Substitutions at the interface of an antibody Fv with the RQC P-site tRNA stabilizing factor

The starting design is an antibody Fv, modelled against the RQC P-site tRNA stabilizing factor of Bacillota. All structures and outcomes described here come from computation, not from measurement.

Target sequence: MRLDKFLKVSRVIKRRTVANEAADGGRVSINGKVVKPSYEVKVGDVVEIKFGDKISKFEIIQIPKVQGKDIGEYIKIL

Starting design: VH: DVKLQESGGGLVQPGGSLKLSCAASGFTFSSYEMSWVRQTPEKRLEWVAYIGSSGSSTYYPDTVKGRFTISRDNAKNTLYLQMNSLKEDTAMYYCARVDMLLLFSLGFDVWGAGTTVTVSS VL: DIQMTQSPSSLSASLGGKVTITCKASQDIINDVAWYQHKPGKGPRLLIHYASRLEPGIPSRFSGSGSGRDYSFSISNLEPEDIATYYCLQDYDDFTFGGGTKLEIK

Heavy- and light-chain residues carry the prefixes H: and L:, target residues carry none, and numbering is sequential along each chain. CDR-H1 lies against the target loop at G52 and D53, while the serines of CDR-H2 hydrogen-bond to E21 on a helix. CDR-H3 brings H:M100, H:L103 and H:F104 onto a hydrophobic surface that includes V12, F51, F58, I71, I75 and I77, and H:D99 pairs with K54. The light chain meets the basic residues R11, K14 and R15 with L:D32, L:D91 and L:D94. Each variant is built on, and compared with, the best design so far, called the incumbent.

(1) Combining H:F27L, H:M100D and L:D32F gives a far poorer predicted binder. Previously H:F27 grazed D53, H:M100 rested on V12 and F51, and L:D32 formed salt bridges with R11 and K14. The variant cannot be placed reliably. A charge on a hydrophobic surface and the removal of a charge partner are both plausible costs, but their effects cannot be separated.

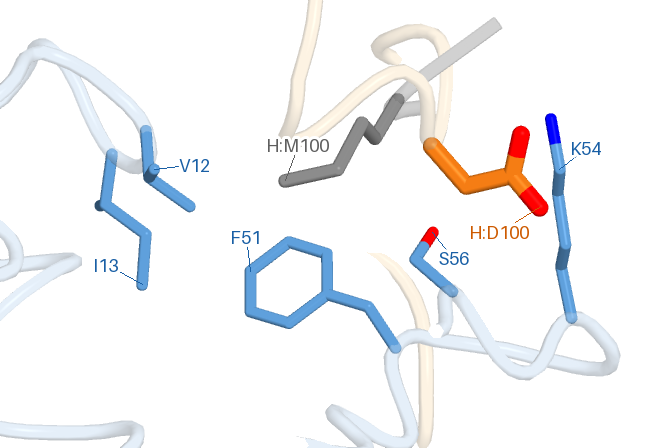
H:M100D near V12, F51 and K54, with the old side chain in gray, the new one in orange and target residues in blue. Here and below, any dashes link polar atoms that lie close in one sampled model; the discussion ignores those that don't recur across predictions.

(2) With H:S57N in CDR-H2, predicted affinity decreases. The serine made a backbone hydrogen bond to E21, and the variant has no dependable binding geometry. Asparagine retains the same backbone groups, so its larger side chain may be what fits poorly beside the helix.

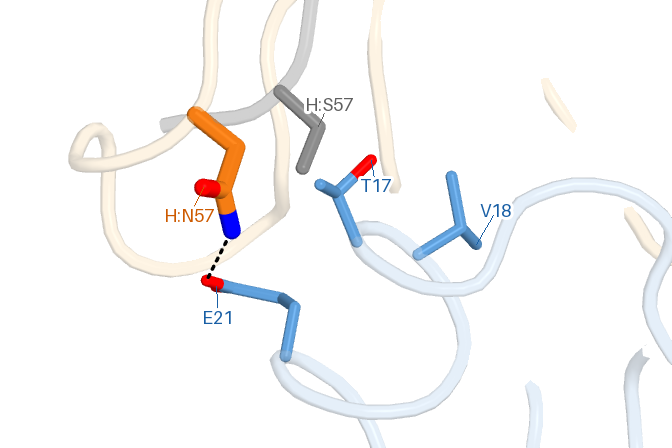
H:S57N with T17, V18 and E21.

(3) Shortening a CDR-H1 side chain by H:E33D makes a far better predicted binder, which becomes the incumbent. The glutamate only brushed V18, R27 and F51, whereas the aspartate settles against F51. In CDR-H2, a backbone hydrogen bond to E21 passes from H:S53 to H:G55. Since the charge is unchanged, a better fit for the shorter side chain is the likely explanation.

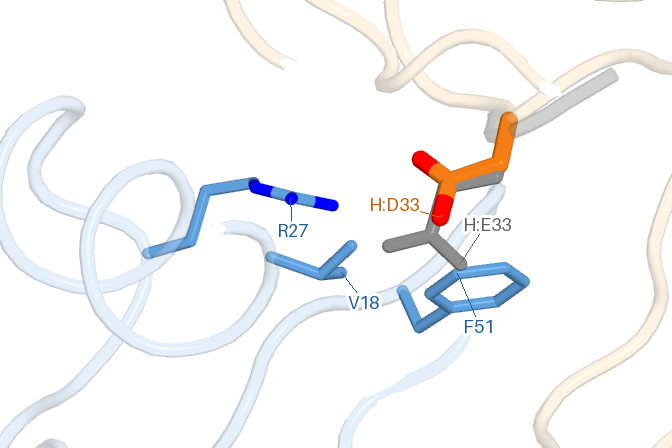
H:E33D with V18, R27 and F51.

(4) The variant carrying H:Y50F, H:Y59Q and H:D99V is much less likely to bind, by the model. In the incumbent, H:Y59 lies across R15 and V18, while H:Y50 and H:D99 make marginal contact with V18 and F51, respectively. Losing the ring at H:59 could matter, but the new complex is too uncertain to assign a cause.

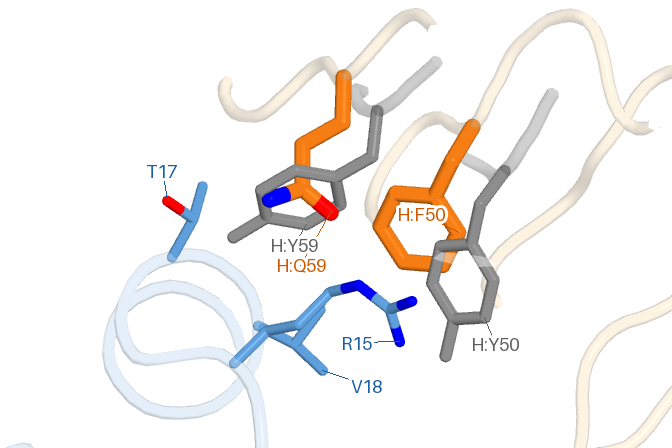
H:Y59Q and H:Y50F with R15, T17 and V18.

(5) H:L103F, in CDR-H3, is computed to be favorable and is carried forward. Both leucine and phenylalanine lean on I77, and the variant adds a contact between L:I30 and D70. The broader ring may cover this hydrophobic strand residue more fully, although its own contact partner stays the same.

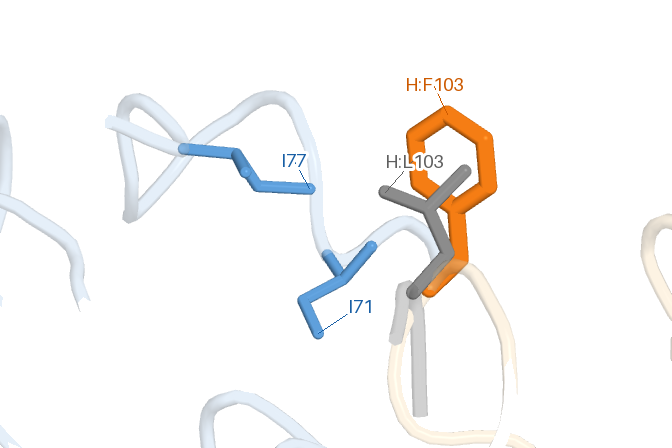
H:L103F with I71 and I77.

(6) After H:M100F, predicted affinity is essentially unchanged, and the incumbent stays. The ring takes over the methionine's contact with F51. However, H:D33 and H:V98 lose touch with F51, and H:D33 gives up a salt bridge to R27, so any benefit from the ring may be offset nearby.

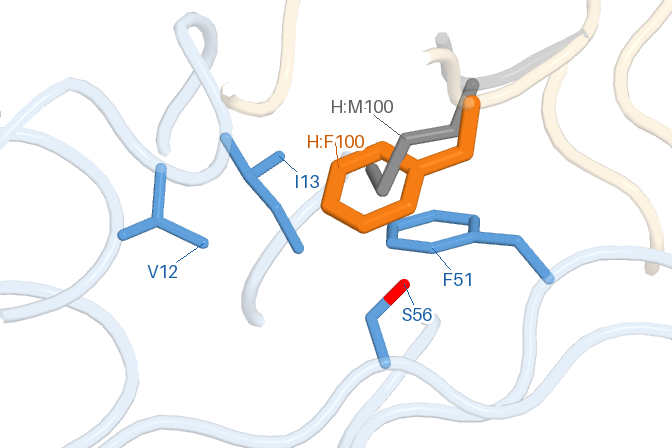
H:M100F with V12, I13, F51 and S56.

(7) Together, H:V98L, L:D91E and L:Y92V are computed to be strongly unfavorable. L:D91 held K14 by a salt bridge and a backbone hydrogen bond, while L:Y92 lay against R11 and hydrogen-bonded to R11 and K69. Their replacements merely skim the basic loop, and H:L98 hardly reaches F51, where valine sat closely. CDR-H2 also loses bonds to E21. New contacts with I13, T17 and V18 apparently cannot compensate.

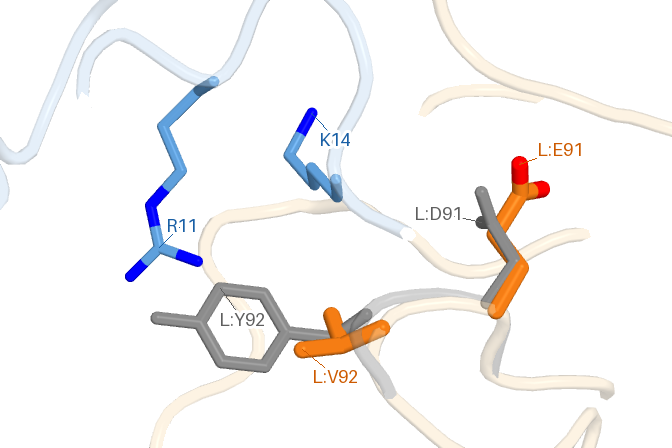
L:Y92V and L:D91E with R11 and K14, the old binder being laid onto the new pose.

(8) Predicted affinity falls sharply with H:G52L, H:Y59M and H:F103D. The leucine reaches V18 and E21, where glycine had little contact, but H:G55 and H:S56 lose their backbone bonds to E21, which suggests crowding. Methionine keeps the tyrosine's contact with R15 but not with V18, and aspartate scarcely meets I77, on which the ring had rested. Any of these could contribute.

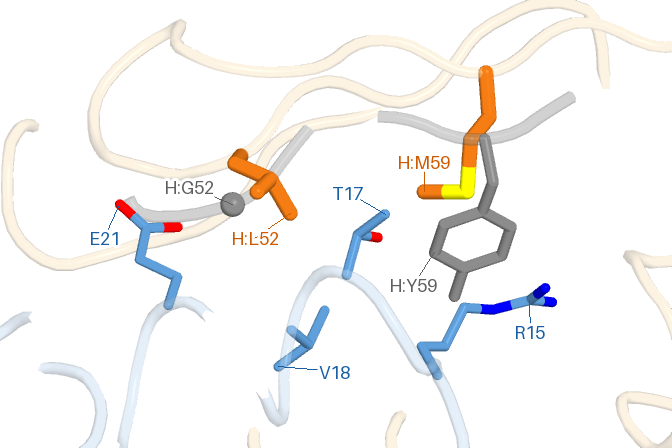
H:Y59M and H:G52L with R15, T17, V18 and E21.

(9) H:D99Q yields a much poorer predicted binder. The aspartate's salt bridge to K54 gives way to simple contact with the neutral glutamine. H:V98 also leaves F51, and H:S57 leaves T17 and V18. In this CDR-H3 sequence, the charge pair may help to hold the neighboring contacts in place.

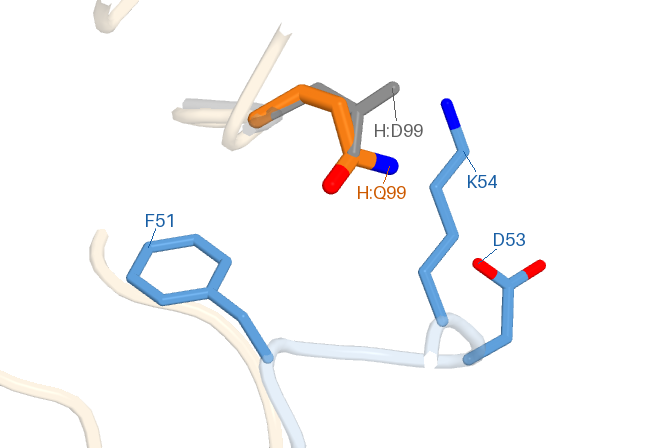
H:D99Q with F51, D53 and K54.

(10) Removing a CDR-H2 side chain through H:Y59G greatly decreases predicted affinity. The tyrosine covered R15 and V18, whereas glycine makes no lasting contact, and H:S56 loses its backbone bond to E21. The ring probably supplies useful buried surface, and the flexibility of glycine may also loosen the loop.

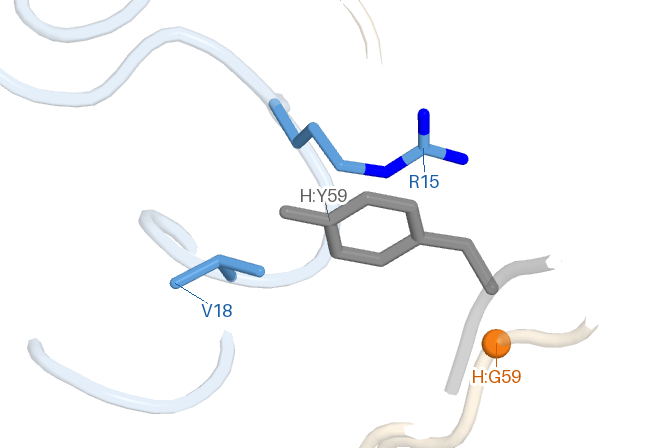
H:Y59G with R15 and V18.

(11) With H:S57I, the design is less likely to bind, by the model. In the incumbent, the serine nestles against T17, V18 and E21 and makes a backbone bond to E21. Isoleucine only leans on E21, and the backbone bonds from H:S54 and H:G55 disappear as well. Taken with the asparagine variant, this suggests there is little room for anything larger than serine.

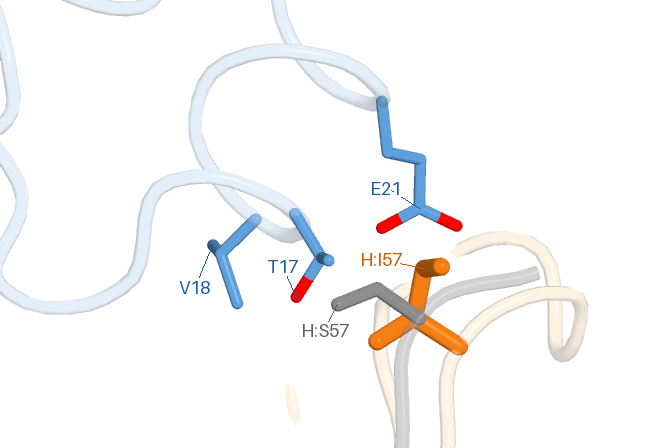
H:S57I with T17, V18 and E21.

(12) The combination of H:V98I, H:F104L and L:D91A is a far poorer predicted binder. H:F104 sat among V12, S56, F58, I71, I75 and I77; the leucine meets V12, I13 and I49 instead, as the binder shifts and H:F103 moves onto S56 and F58. Alanine abandons the bonds that L:D91 made to K14, while H:I98 preserves the contact with F51. Either the smaller hydrophobic anchor or the missing charge could account for the loss.

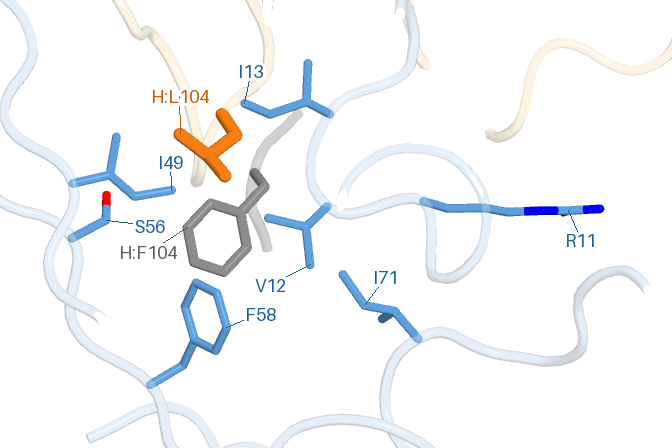
H:F104L with V12, I13, I49, F58 and I71.

(13) On its own, H:F103D is computed to be highly unfavorable. The ring's contact with I77 vanishes and the aspartate finds no stable partner, while the H:D33–R27 and H:V98–F51 contacts are also lost. A carboxylate is presumably ill suited to this nonpolar surface, and this substitution may explain much of the decline in variant 8.

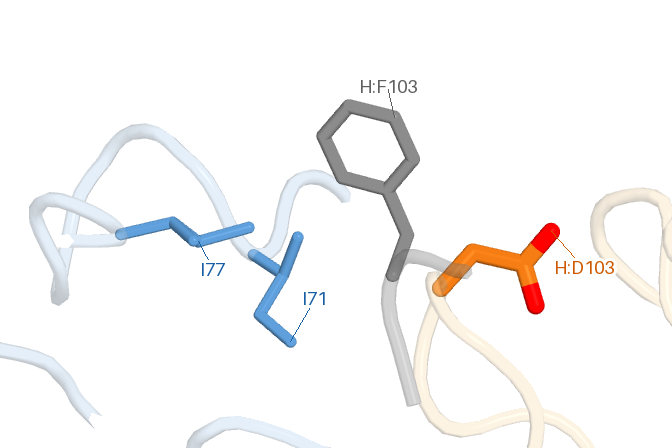
H:F103D with I71 and I77.

(14) Predicted affinity decreases steeply with L:D94E in CDR-L3. Either acid forms a salt bridge with R15, so the local contact does not explain the result. The extra methylene may nudge the Fv out of position, since the H:S57–T17, H:V98–F51 and L:I30–D70 contacts all lapse.

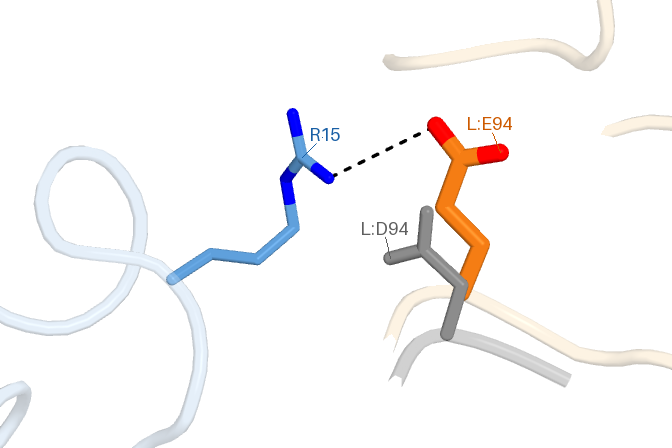
L:D94E with R15.

(15) H:Y32E, in CDR-H1, leaves the design far less likely to bind, by the model. The tyrosine lay against G52 and hydrogen-bonded to both the backbone and side chain of D53. No trustworthy placement emerges for the variant, but glutamate lacks the ring and hydroxyl donor, and would be expected to repel D53.

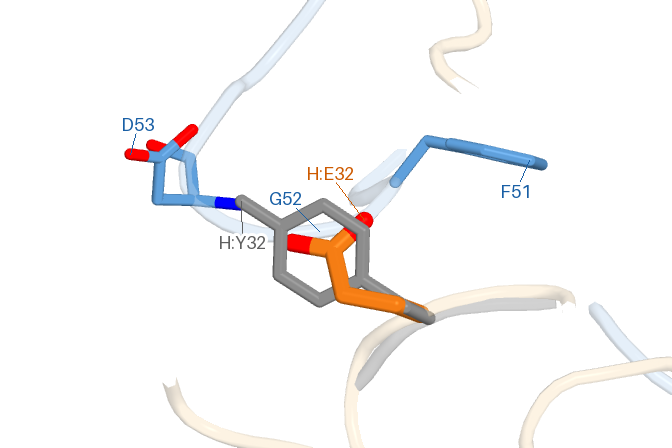
H:Y32E with F51, G52 and D53, the variant being laid onto the earlier design's pose.

(16) The CDR-H3 substitution H:V98S produces a much poorer predicted binder. Valine touched F51, whereas serine has no persistent target contact. The H:D99–K54 salt bridge and the H:S57 contacts with T17 and V18 also go, although hydrogen bonds to R27 and T17 appear. A small polar residue seems unable to replace nonpolar packing here.

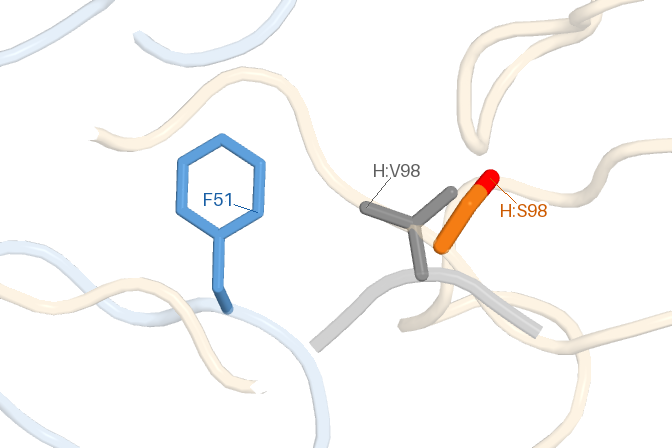
H:V98S with F51.

(17) When H:D99Q, H:M100F and H:L102T are combined, predicted affinity increases, and the variant becomes the incumbent. H:Q99 gives up the K54 salt bridge and only grazes F51, H:F100 takes the methionine's place on F51, and neither residue at H:102 steadily touches the target. H:F103 now reaches I71 and H:F104 reaches F51, while H:D33 and H:V98 withdraw from F51. Singly, H:D99Q was strongly unfavorable and H:M100F neutral in the model, and H:L102T is untested alone. The gain may therefore reflect a joint resettling of CDR-H3.

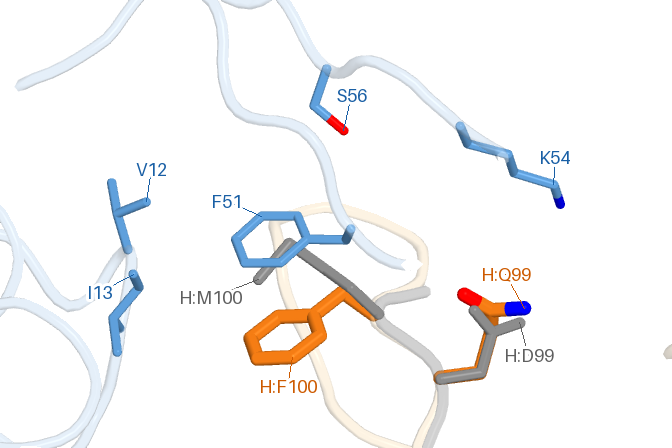
H:M100F and H:D99Q with V12, F51, K54 and S56.

(18) H:G52F, H:S56G and H:F100M together are computed to be very unfavorable. As with leucine earlier, the bulky residue at H:52 presses on V18 and E21, while glycine at H:56 forfeits the serine's hydrogen bonds to E21. Methionine keeps the contact with F51 and adds I49, and the binder shifts. A close approach of like charges between H:D33 and E21 is relieved, but disruption of CDR-H2 may outweigh this.

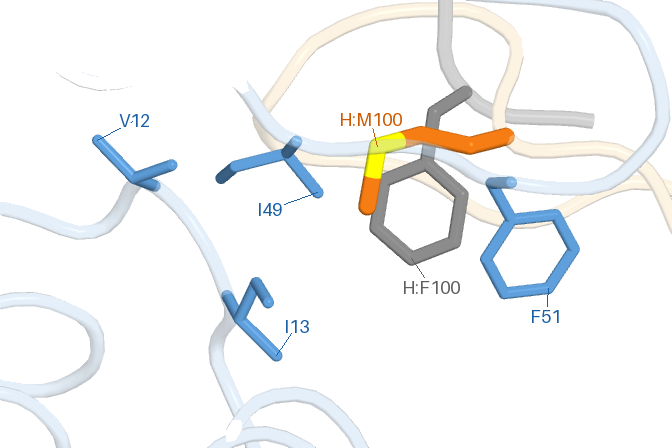
H:F100M with V12, I13, I49 and F51.

The best design overall is variant 17, which carries H:E33D, H:D99Q, H:M100F, H:L102T and H:L103F with the original light chain. It is a far better predicted binder than the starting design, and its interface is modelled with confidence.

Final design: VH: DVKLQESGGGLVQPGGSLKLSCAASGFTFSSYDMSWVRQTPEKRLEWVAYIGSSGSSTYYPDTVKGRFTISRDNAKNTLYLQMNSLKEDTAMYYCARVQFLTFFSLGFDVWGAGTTVTVSS VL: DIQMTQSPSSLSASLGGKVTITCKASQDIINDVAWYQHKPGKGPRLLIHYASRLEPGIPSRFSGSGSGRDYSFSISNLEPEDIATYYCLQDYDDFTFGGGTKLEIK

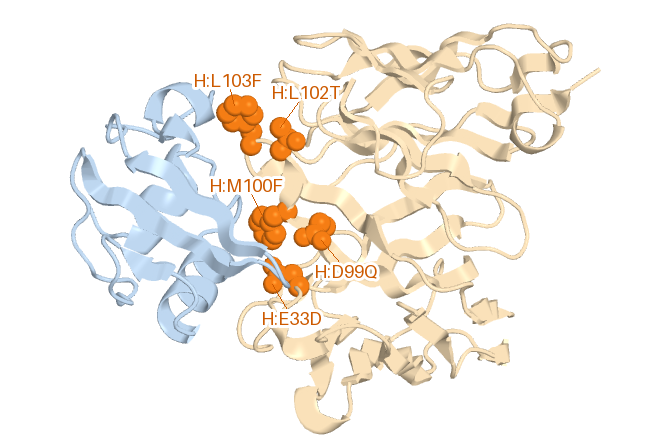
The whole final complex, with the target in pale blue, the binder in pale orange and the side chains that differ from the start as orange spheres.

For this target, the predictions favor an aromatic CDR-H3 on the hydrophobic surface: H:F104 reaching from V12 and F51 to F58, I71, I75 and I77, H:F103 on I71 and I77, and H:F100 on F51, where methionine served about equally in the direct comparison. Around E21 they favor a CDR-H2 of small residues, with glycine at H:52 and serines at H:54, H:56 and H:57. Tyrosines suit the flanks, H:Y32 at G52 and D53 and H:Y59 over R15 and V18. The basic loop is matched by L:D32 and L:D91 at K14, L:D94 at R15 and L:Y92 along R11, although L:32, L:91 and L:92 were varied only in combinations. Aspartate is preferred to glutamate at both H:33 and L:94, even though H:D33 ends up close to E21.

The predictions argue against acids at H:32 or H:103, added bulk beside E21, loss of the ring at H:59 and serine at H:98. They support giving up the salt bridge between H:D99 and K54 only alongside the accompanying changes in CDR-H3.